# Reading a minibinder interface, one step at a time

The target is a CUE domain-containing protein from Micromonosporaceae, possibly just one domain of it, and the starting design is an 88-residue helical minibinder.

Target sequence: MNRSVTDDAEAESQVPDAEDGALIEILSVLRQHFPEVDDATVVEHVNDIHKRYAAAPVRDFVPLLVEREARATLTRLTGETVPAPDQRAE

Starting design: SLFSRKTKREVMRIFIRLLKKHLGVKPEKAAEYMLDEGNPAAQNIAESAVAAVLIKHGMDPNYYHDALMKELRENADDLVAEVIAELN

This is the structural model for those sequences.
């Protein structure tokens, strides 16, 4: 697989290494936002959504789009309100 | 409307460019492709164009993506016509 421009330490997958790294970061963020959701469930939703992008011609925004859909799904699952922009506590 | 017409044209411009680049689609067919929710490649391109513009303007896609997409689809034919007119 194409890993000449990125760190290949985790590389055994067909998905580009940069995209994989971004998905790992997204999993971390989602687990922090939805601690009541079992880790395996978060992973399952992210992977299921990501598979729908397998043949996507534009890859640059796939991780962002996956996060958006996963966050919406997890919000519905838990009954939480989606945080508005500029709502941070600081 | 939550988004200026200029912003919607900006998204449509990117969408038309990417449709041509990746799918070989003529600009005149862009509205048809944006509205065709049964075409995963076209929807990926539309979502990417929206994401690109939202990021450029510092607007959280988790919050604004669906609203901008909705306004684009509601105005797709007119926006395509406006963008094509700009290119000529």

The binder's third helix lies across a target loop containing Pro57, Val58 and Phe61, with binder His22 joining in from the first helix. Its fourth helix meets the target's Leu64, Arg68 and Arg71 and reaches Pro83 in the tail.

Nothing here is measured in a lab: structures and outcomes alike are computed predictions. Each step makes substitutions in the binder's best version so far, the working design, and only improvements are carried forward.

## Step 1: D66F

The complex bearing D66F is predicted to be far looser than the starting one. Binder Asp66, on the fourth helix, forms a salt bridge with target Arg68. Phenylalanine cannot pair with that charge, and the variant has no reliable pose, suggesting that the bridge helps hold the binder in place.

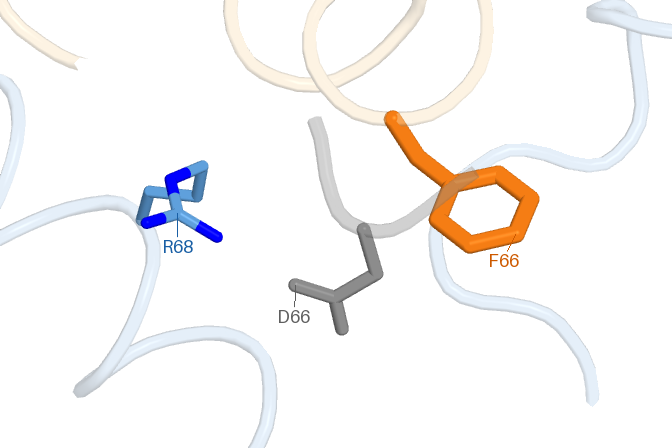
D66F beside target Arg68, with the old side chain gray, the new one orange and the target blue. Only one of the repeated predictions is pictured each time, with dashes for its possible hydrogen bonds; the description keeps to bonds found in a majority of the models.

## Step 2: A52W

Predicted binding under A52W is impaired. Binder Ala52, on the third helix, rests against target Phe61. Tryptophan touches the same ring without finding another partner, while binder Glu47 loses its hydrogen bond to target Tyr53. The extra bulk probably disturbs a close fit.

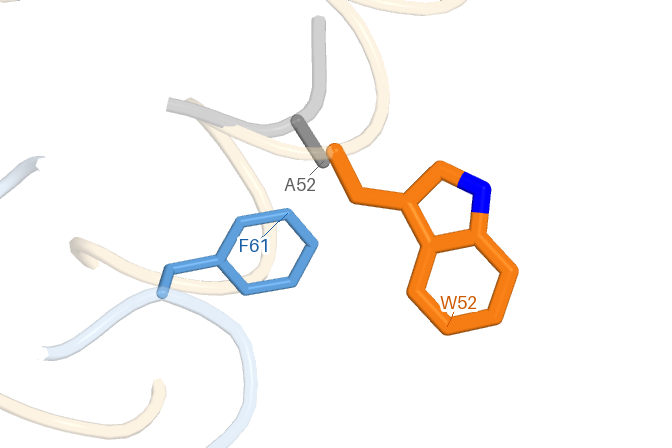
A52W with target Phe61.

## Step 3: H65F

With H65F, the binder likely ranks above the working design. Binder His65, on the fourth helix, lies against target Arg68. Phenylalanine keeps that contact and adds target Leu65, plausibly because a nonpolar ring suits both the leucine and the arginine's hydrocarbon stem. H65F is carried forward.

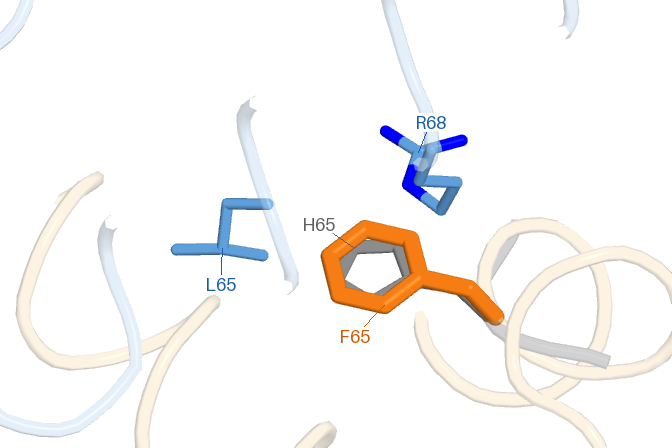
H65F with target Leu65 and Arg68, the old binder laid onto the new pose.

## Step 4: E47R

The E47R variant's affinity is estimated to be far lower than the working design's. Glutamate and arginine at this third-helix position both touch target Leu65, so the contacts do not explain the drop. Reversing the charge might seem attractive with target Glu69 nearby, but it may be unwelcome on a helix that also carries Arg68.

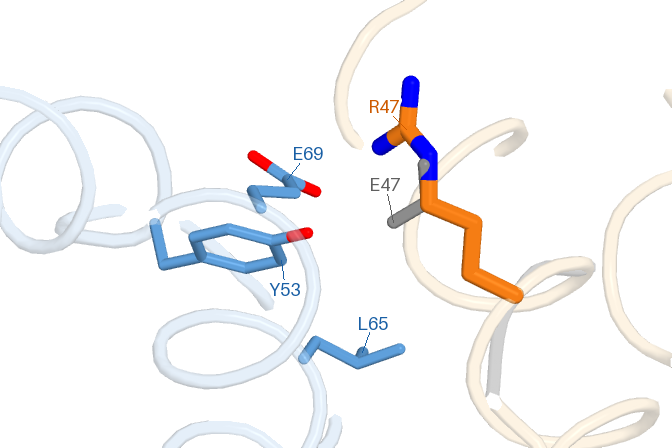
E47R with target Tyr53, Leu65 and Glu69, the old binder laid onto the new pose.

## Step 5: M12V

The complex with M12V is likely about as tight as with the working design. Neither methionine nor valine at this first-helix position makes lasting contact with the target, which fits the neutral result. The binder keeps Met12.

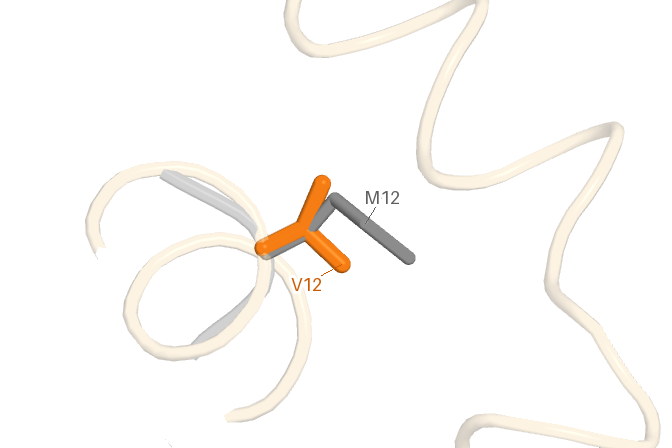
M12V, the old binder laid onto the new pose, with no target residue near enough to draw.

## Step 6: F65Q

Binding under F65Q is predicted to weaken. Glutamine still touches target Arg68 but gives up Leu65, and binder Asn62 trades target Arg71 for Arg68. Like the original histidine, this polar side chain misses the leucine, supporting the idea that nonpolar contact is what phenylalanine contributes.

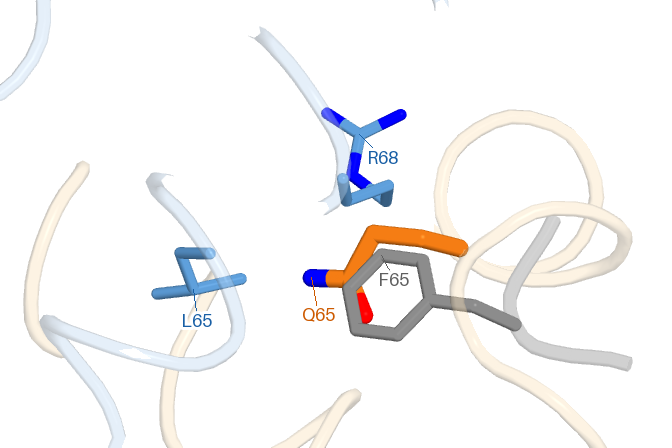
F65Q with target Leu65 and Arg68.

## Step 7: L2M + Y63A + F65W

With L2M + Y63A + F65W, the binder likely ranks far below the working design. Tryptophan retains target Leu65 and Arg68, but alanine gives up the contacts binder Tyr63 makes with Pro83 and Pro85 in the target's tail. Binder position 2 has no stable contact either way.

The pose shifts, separating binder His22 from target Val58 and binder Asn62 from target Arg71. Either the lost tyrosine or the bulkier tryptophan could contribute, and this step cannot separate them.

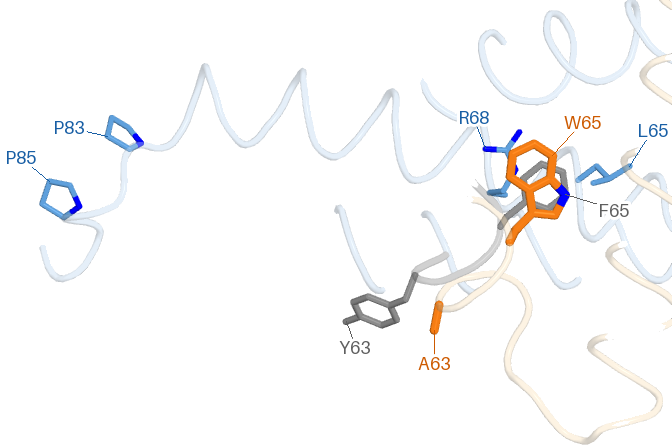
F65W and Y63A with target Leu65, Arg68, Pro83 and Pro85.

## Step 8: N62F

The N62F variant's estimated affinity is higher than the working design's. Binder Asn62, early in the fourth helix, touches only target Arg71. Phenylalanine spreads across target Leu64, Glu67, Arg68 and Arg71. Charged side chains have hydrocarbon stems, and these apparently offer a good surface for a ring. N62F joins the working design.

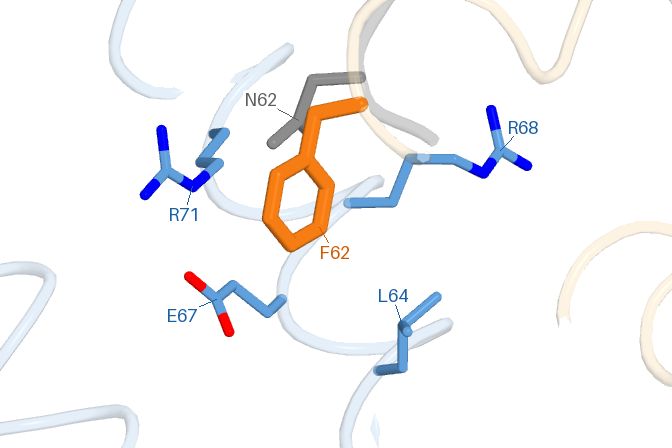
N62F with target Leu64, Glu67, Arg68 and Arg71.

## Step 9: A41F + S48L + A52L

The complex bearing A41F + S48L + A52L is likely much looser than with the working design. Binder Ala41, Ser48 and Ala52, along the third helix, meet target Pro57, Val58 and Phe61 respectively. With all three enlarged, no dependable pose emerges. Crowding against the loop is a reasonable guess, though no single substitution can be blamed.

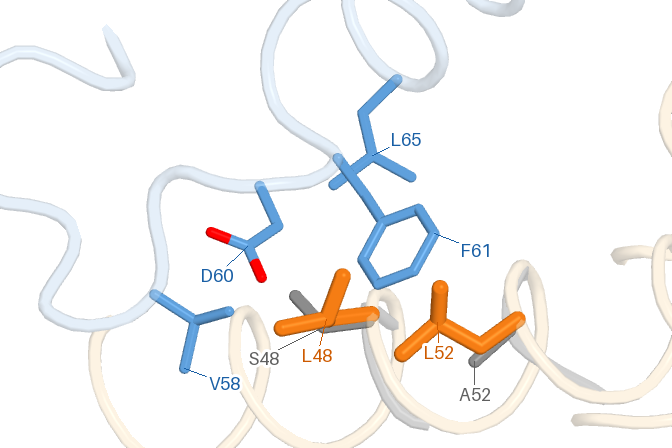
S48L and A52L with target Val58, Asp60, Phe61 and Leu65, the variant laid onto the earlier pose.

## Step 10: F62Q

Binding under F62Q is expected to suffer. Glutamine keeps only target Arg71, just as asparagine did, and binder Tyr63 loses target Pro85. Both amides fall short of phenylalanine, which suggests that this site rewards a broad nonpolar face.

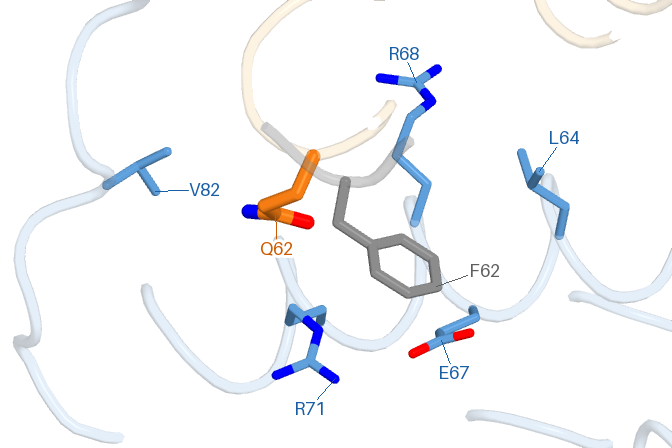
F62Q with target Leu64, Glu67, Arg68, Arg71 and Val82.

## Step 11: F62Y + Y63F + F65H

With F62Y + Y63F + F65H, the binder is predicted to rank below the working design. The pose moves, and binder Tyr62 meets target Arg68, Arg71 and Ala72, leaving Leu64 and Glu67. Binder positions 2 and 63 both lose target Pro85, and His65 again misses target Leu65.

A new salt bridge from binder Asp60 to target Arg71 does not compensate. Histidine already fared worse than phenylalanine at 65, so the other substitutions remain hard to judge.

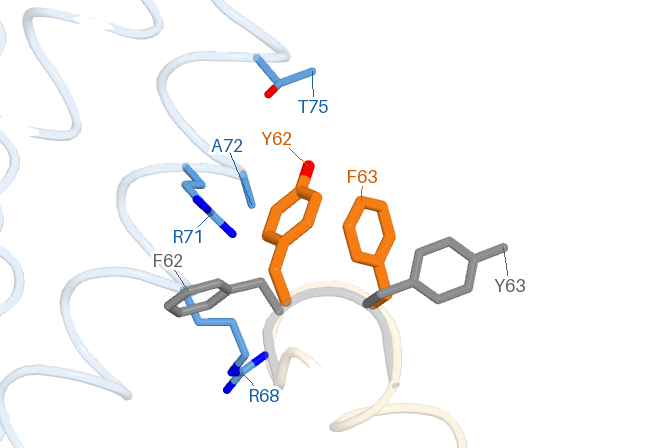
F62Y and Y63F with target Arg68, Arg71, Ala72 and Thr75, the old binder laid onto the new pose.

## Step 12: L18T + A41L + E47V

The L18T + A41L + E47V variant's affinity is estimated to be far below the working design's. Beforehand, binder Leu18 on the first helix grazes target Val58, Ala41 meets target Pro57, and Glu47 meets target Leu65. Afterward, the pose is too uncertain to read. Enlarging Ala41 and removing Glu47's charge echo earlier losses, but neither is isolated here.

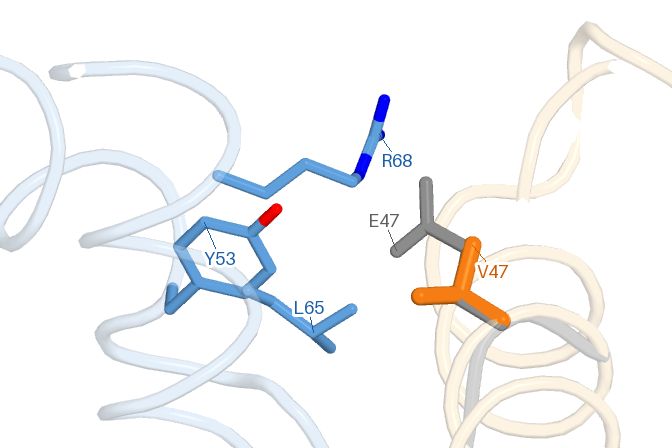
E47V with target Tyr53, Leu65 and Arg68, the variant laid onto the earlier pose.

## Step 13: H22F

The complex with H22F is likely far looser than with the working design. Both rings contact target Pro57 and Val58, so local contacts offer no explanation. Farther away, binder Phe62 loses target Glu67 and binder Tyr63 loses target Pro85. Histidine's smaller size or its polarity may matter to how the binder sits.

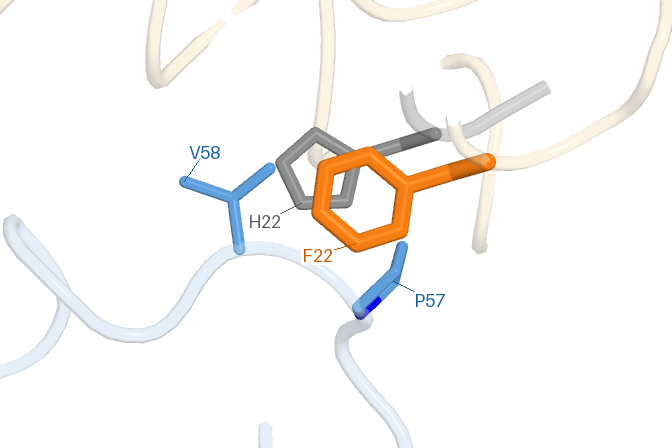
H22F with target Pro57 and Val58.

## Step 14: F62Y + Y64W + F65L

Predicted binding under F62Y + Y64W + F65L is severely impaired. On the binder, Tyr62 keeps only target Arg68 and Arg71, Trp64 loses the tyrosine's contact with target Pro85, and Leu65 touches only target Arg68. As the pose shifts, binder Leu2 and His22 also part from target Pro85 and Val58, respectively. Hydrophobic replacements do not guarantee a fit, though the blame cannot be divided.

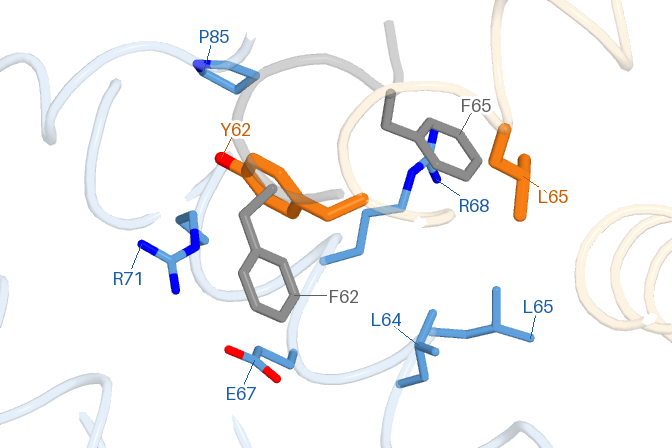
F62Y and F65L with target Leu64, Leu65, Glu67, Arg68, Arg71 and Pro85.

## Step 15: L2F + I55M + F62D

With L2F + I55M + F62D, the binder likely ranks far beneath the working design. Aspartate trades the ring's broad coverage for a salt bridge with target Arg71, while methionine preserves binder Ile55's contacts with target Phe61 and Leu64.

Near the binder's N-terminus, phenylalanine loses Leu2's contacts with target Pro85, Asp86 and Gln87, and binder Tyr64 also leaves Pro85. The new charge pair seemingly cannot offset these combined losses.

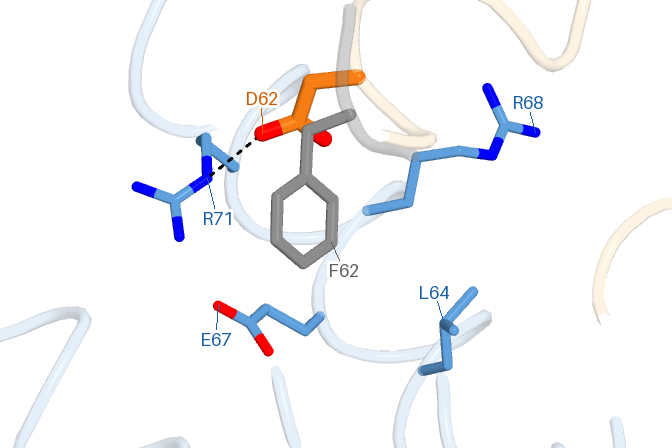
F62D with target Leu64, Glu67, Arg68 and Arg71.

## Step 16: M34F + I55K + H57K

The M34F + I55K + H57K variant's affinity is estimated to exceed the working design's. Binder position 34, on the second helix, has no lasting target contact before or after. On the third helix, Lys55 keeps target Leu64 but releases Phe61, and Lys57 newly brushes target Glu90, an opposite charge.

Elsewhere, binder Ala51 gains target Leu64, Pro61 gains target Arg68, and Asp60 forms a salt bridge with target Arg71. Meanwhile, binder Phe62 loses target Glu67 and Arg68, and Tyr63 loses target Pro85. The benefit may come from this overall resettling, and no one substitution earns the credit. All three are carried forward.

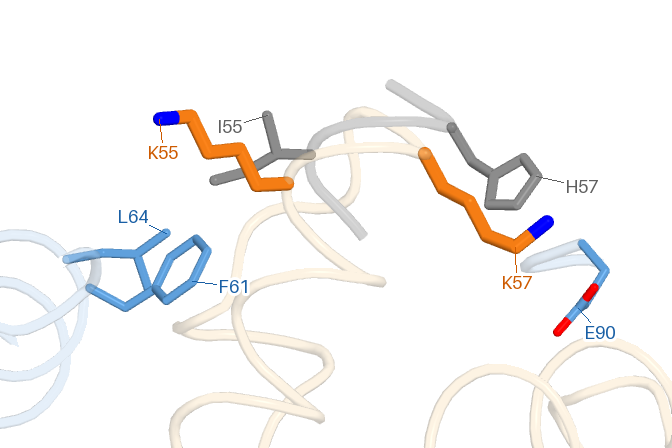
I55K and H57K with target Phe61, Leu64 and Glu90.

## Step 17: P61I

The complex bearing P61I is predicted to be looser than with the working design. Isoleucine touches target Leu64 and Arg68, as proline does. Binder Tyr63 regains target Pro85, but Leu2 loses it, Ala51 leaves target Leu64, and Asp60's bridge to target Arg71 breaks. Proline's rigidity at the start of the fourth helix may help position its neighbors.

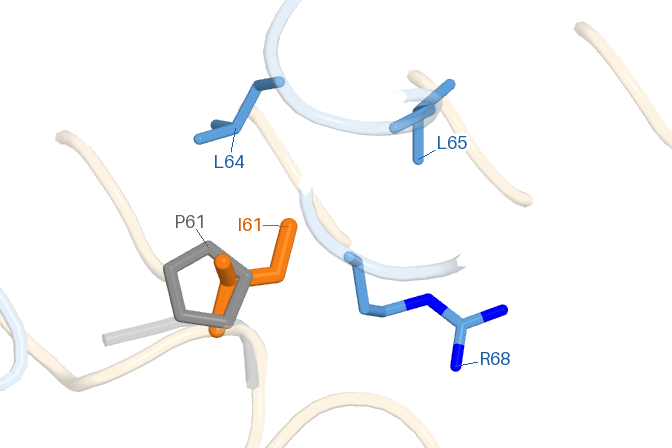
P61I with target Leu64, Leu65 and Arg68.

## Step 18: S48I + A52M + Y63E

Binding under S48I + A52M + Y63E is predicted to deteriorate sharply. Larger side chains replace binder Ser48 and Ala52 opposite target Val58 and Phe61, while a charge replaces Tyr63's ring against target Val82 and Pro83. No trustworthy pose results. Crowding at the loop and poorer nonpolar contact with the tail are both plausible causes.

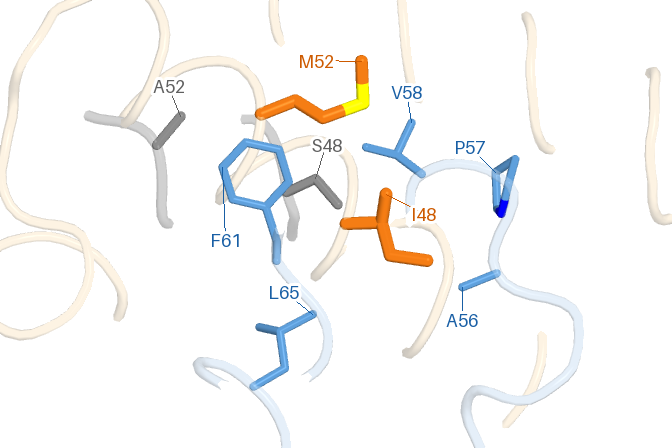
S48I and A52M with target Ala56, Pro57, Val58, Phe61 and Leu65.

## Step 19: D60G

With D60G, the binder is expected to rank far below the working design. Binder Asp60 sits in the loop before the fourth helix, and glycine removes its salt bridge to target Arg71. Binder Phe62 swaps target Ala72 for Arg68, Pro61 loses Arg68, and Leu2 loses target Pro85. Both the missing charge and a more flexible loop could contribute.

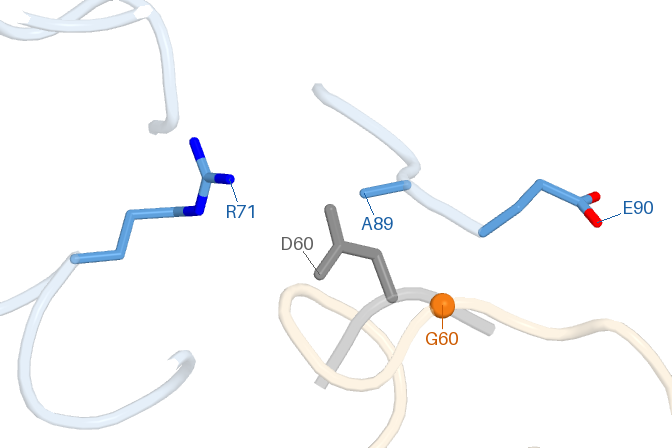
D60G with target Arg71, Ala89 and Glu90.

## What this target wants

The best design comes from step 16 and carries M34F + I55K + H57K + N62F + H65F. It is predicted to bind far better than the start, with a confidently modelled interface.

Final design: SLFSRKTKREVMRIFIRLLKKHLGVKPEKAAEYFLDEGNPAAQNIAESAVAAVLKKKGMDPFYYFDALMKELRENADDLVAEVIAELN

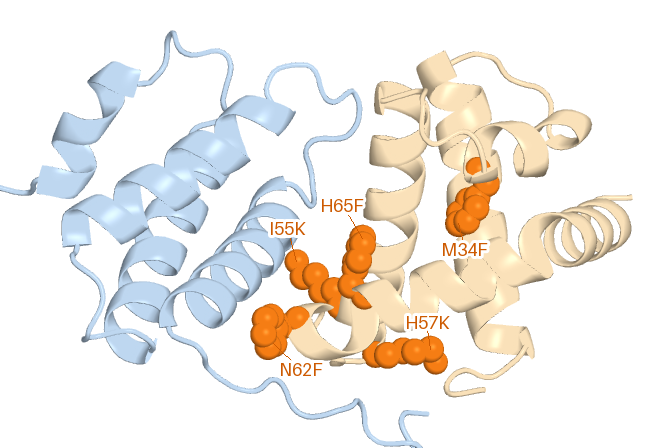
The final complex, target pale blue and binder pale orange, with side chains that differ from the start as orange spheres.

Along the target's helix, the predictions favor nonpolar rings supported by acidic side chains. Binder Phe65 covers target Leu65 and Arg68, while Phe62 ends up against target Arg71, Ala72 and Val82. Binder Asp60 and Asp66 pair with target Arg71 and Arg68, respectively, with binder Pro61 preferred over isoleucine between them.

At the target's loop, they favor keeping binder Ala41, Ser48 and Ala52 small, although only position 52 is tested alone. Binder His22 sits here too, and Asn44, never varied, hydrogen-bonds to the backbone of target Val58.

The target's tail meets binder Tyr63, Tyr64 and Leu2, while binder Ser4 and Thr7 hydrogen-bond to target Glu90. These contacts are less certain guides, since none of those positions is changed alone.

The predictions argue against polar replacements for binder Phe62 and Phe65, removing either bridging aspartate, arginine at 47, phenylalanine at 22, and extra bulk where the third helix meets the target's loop.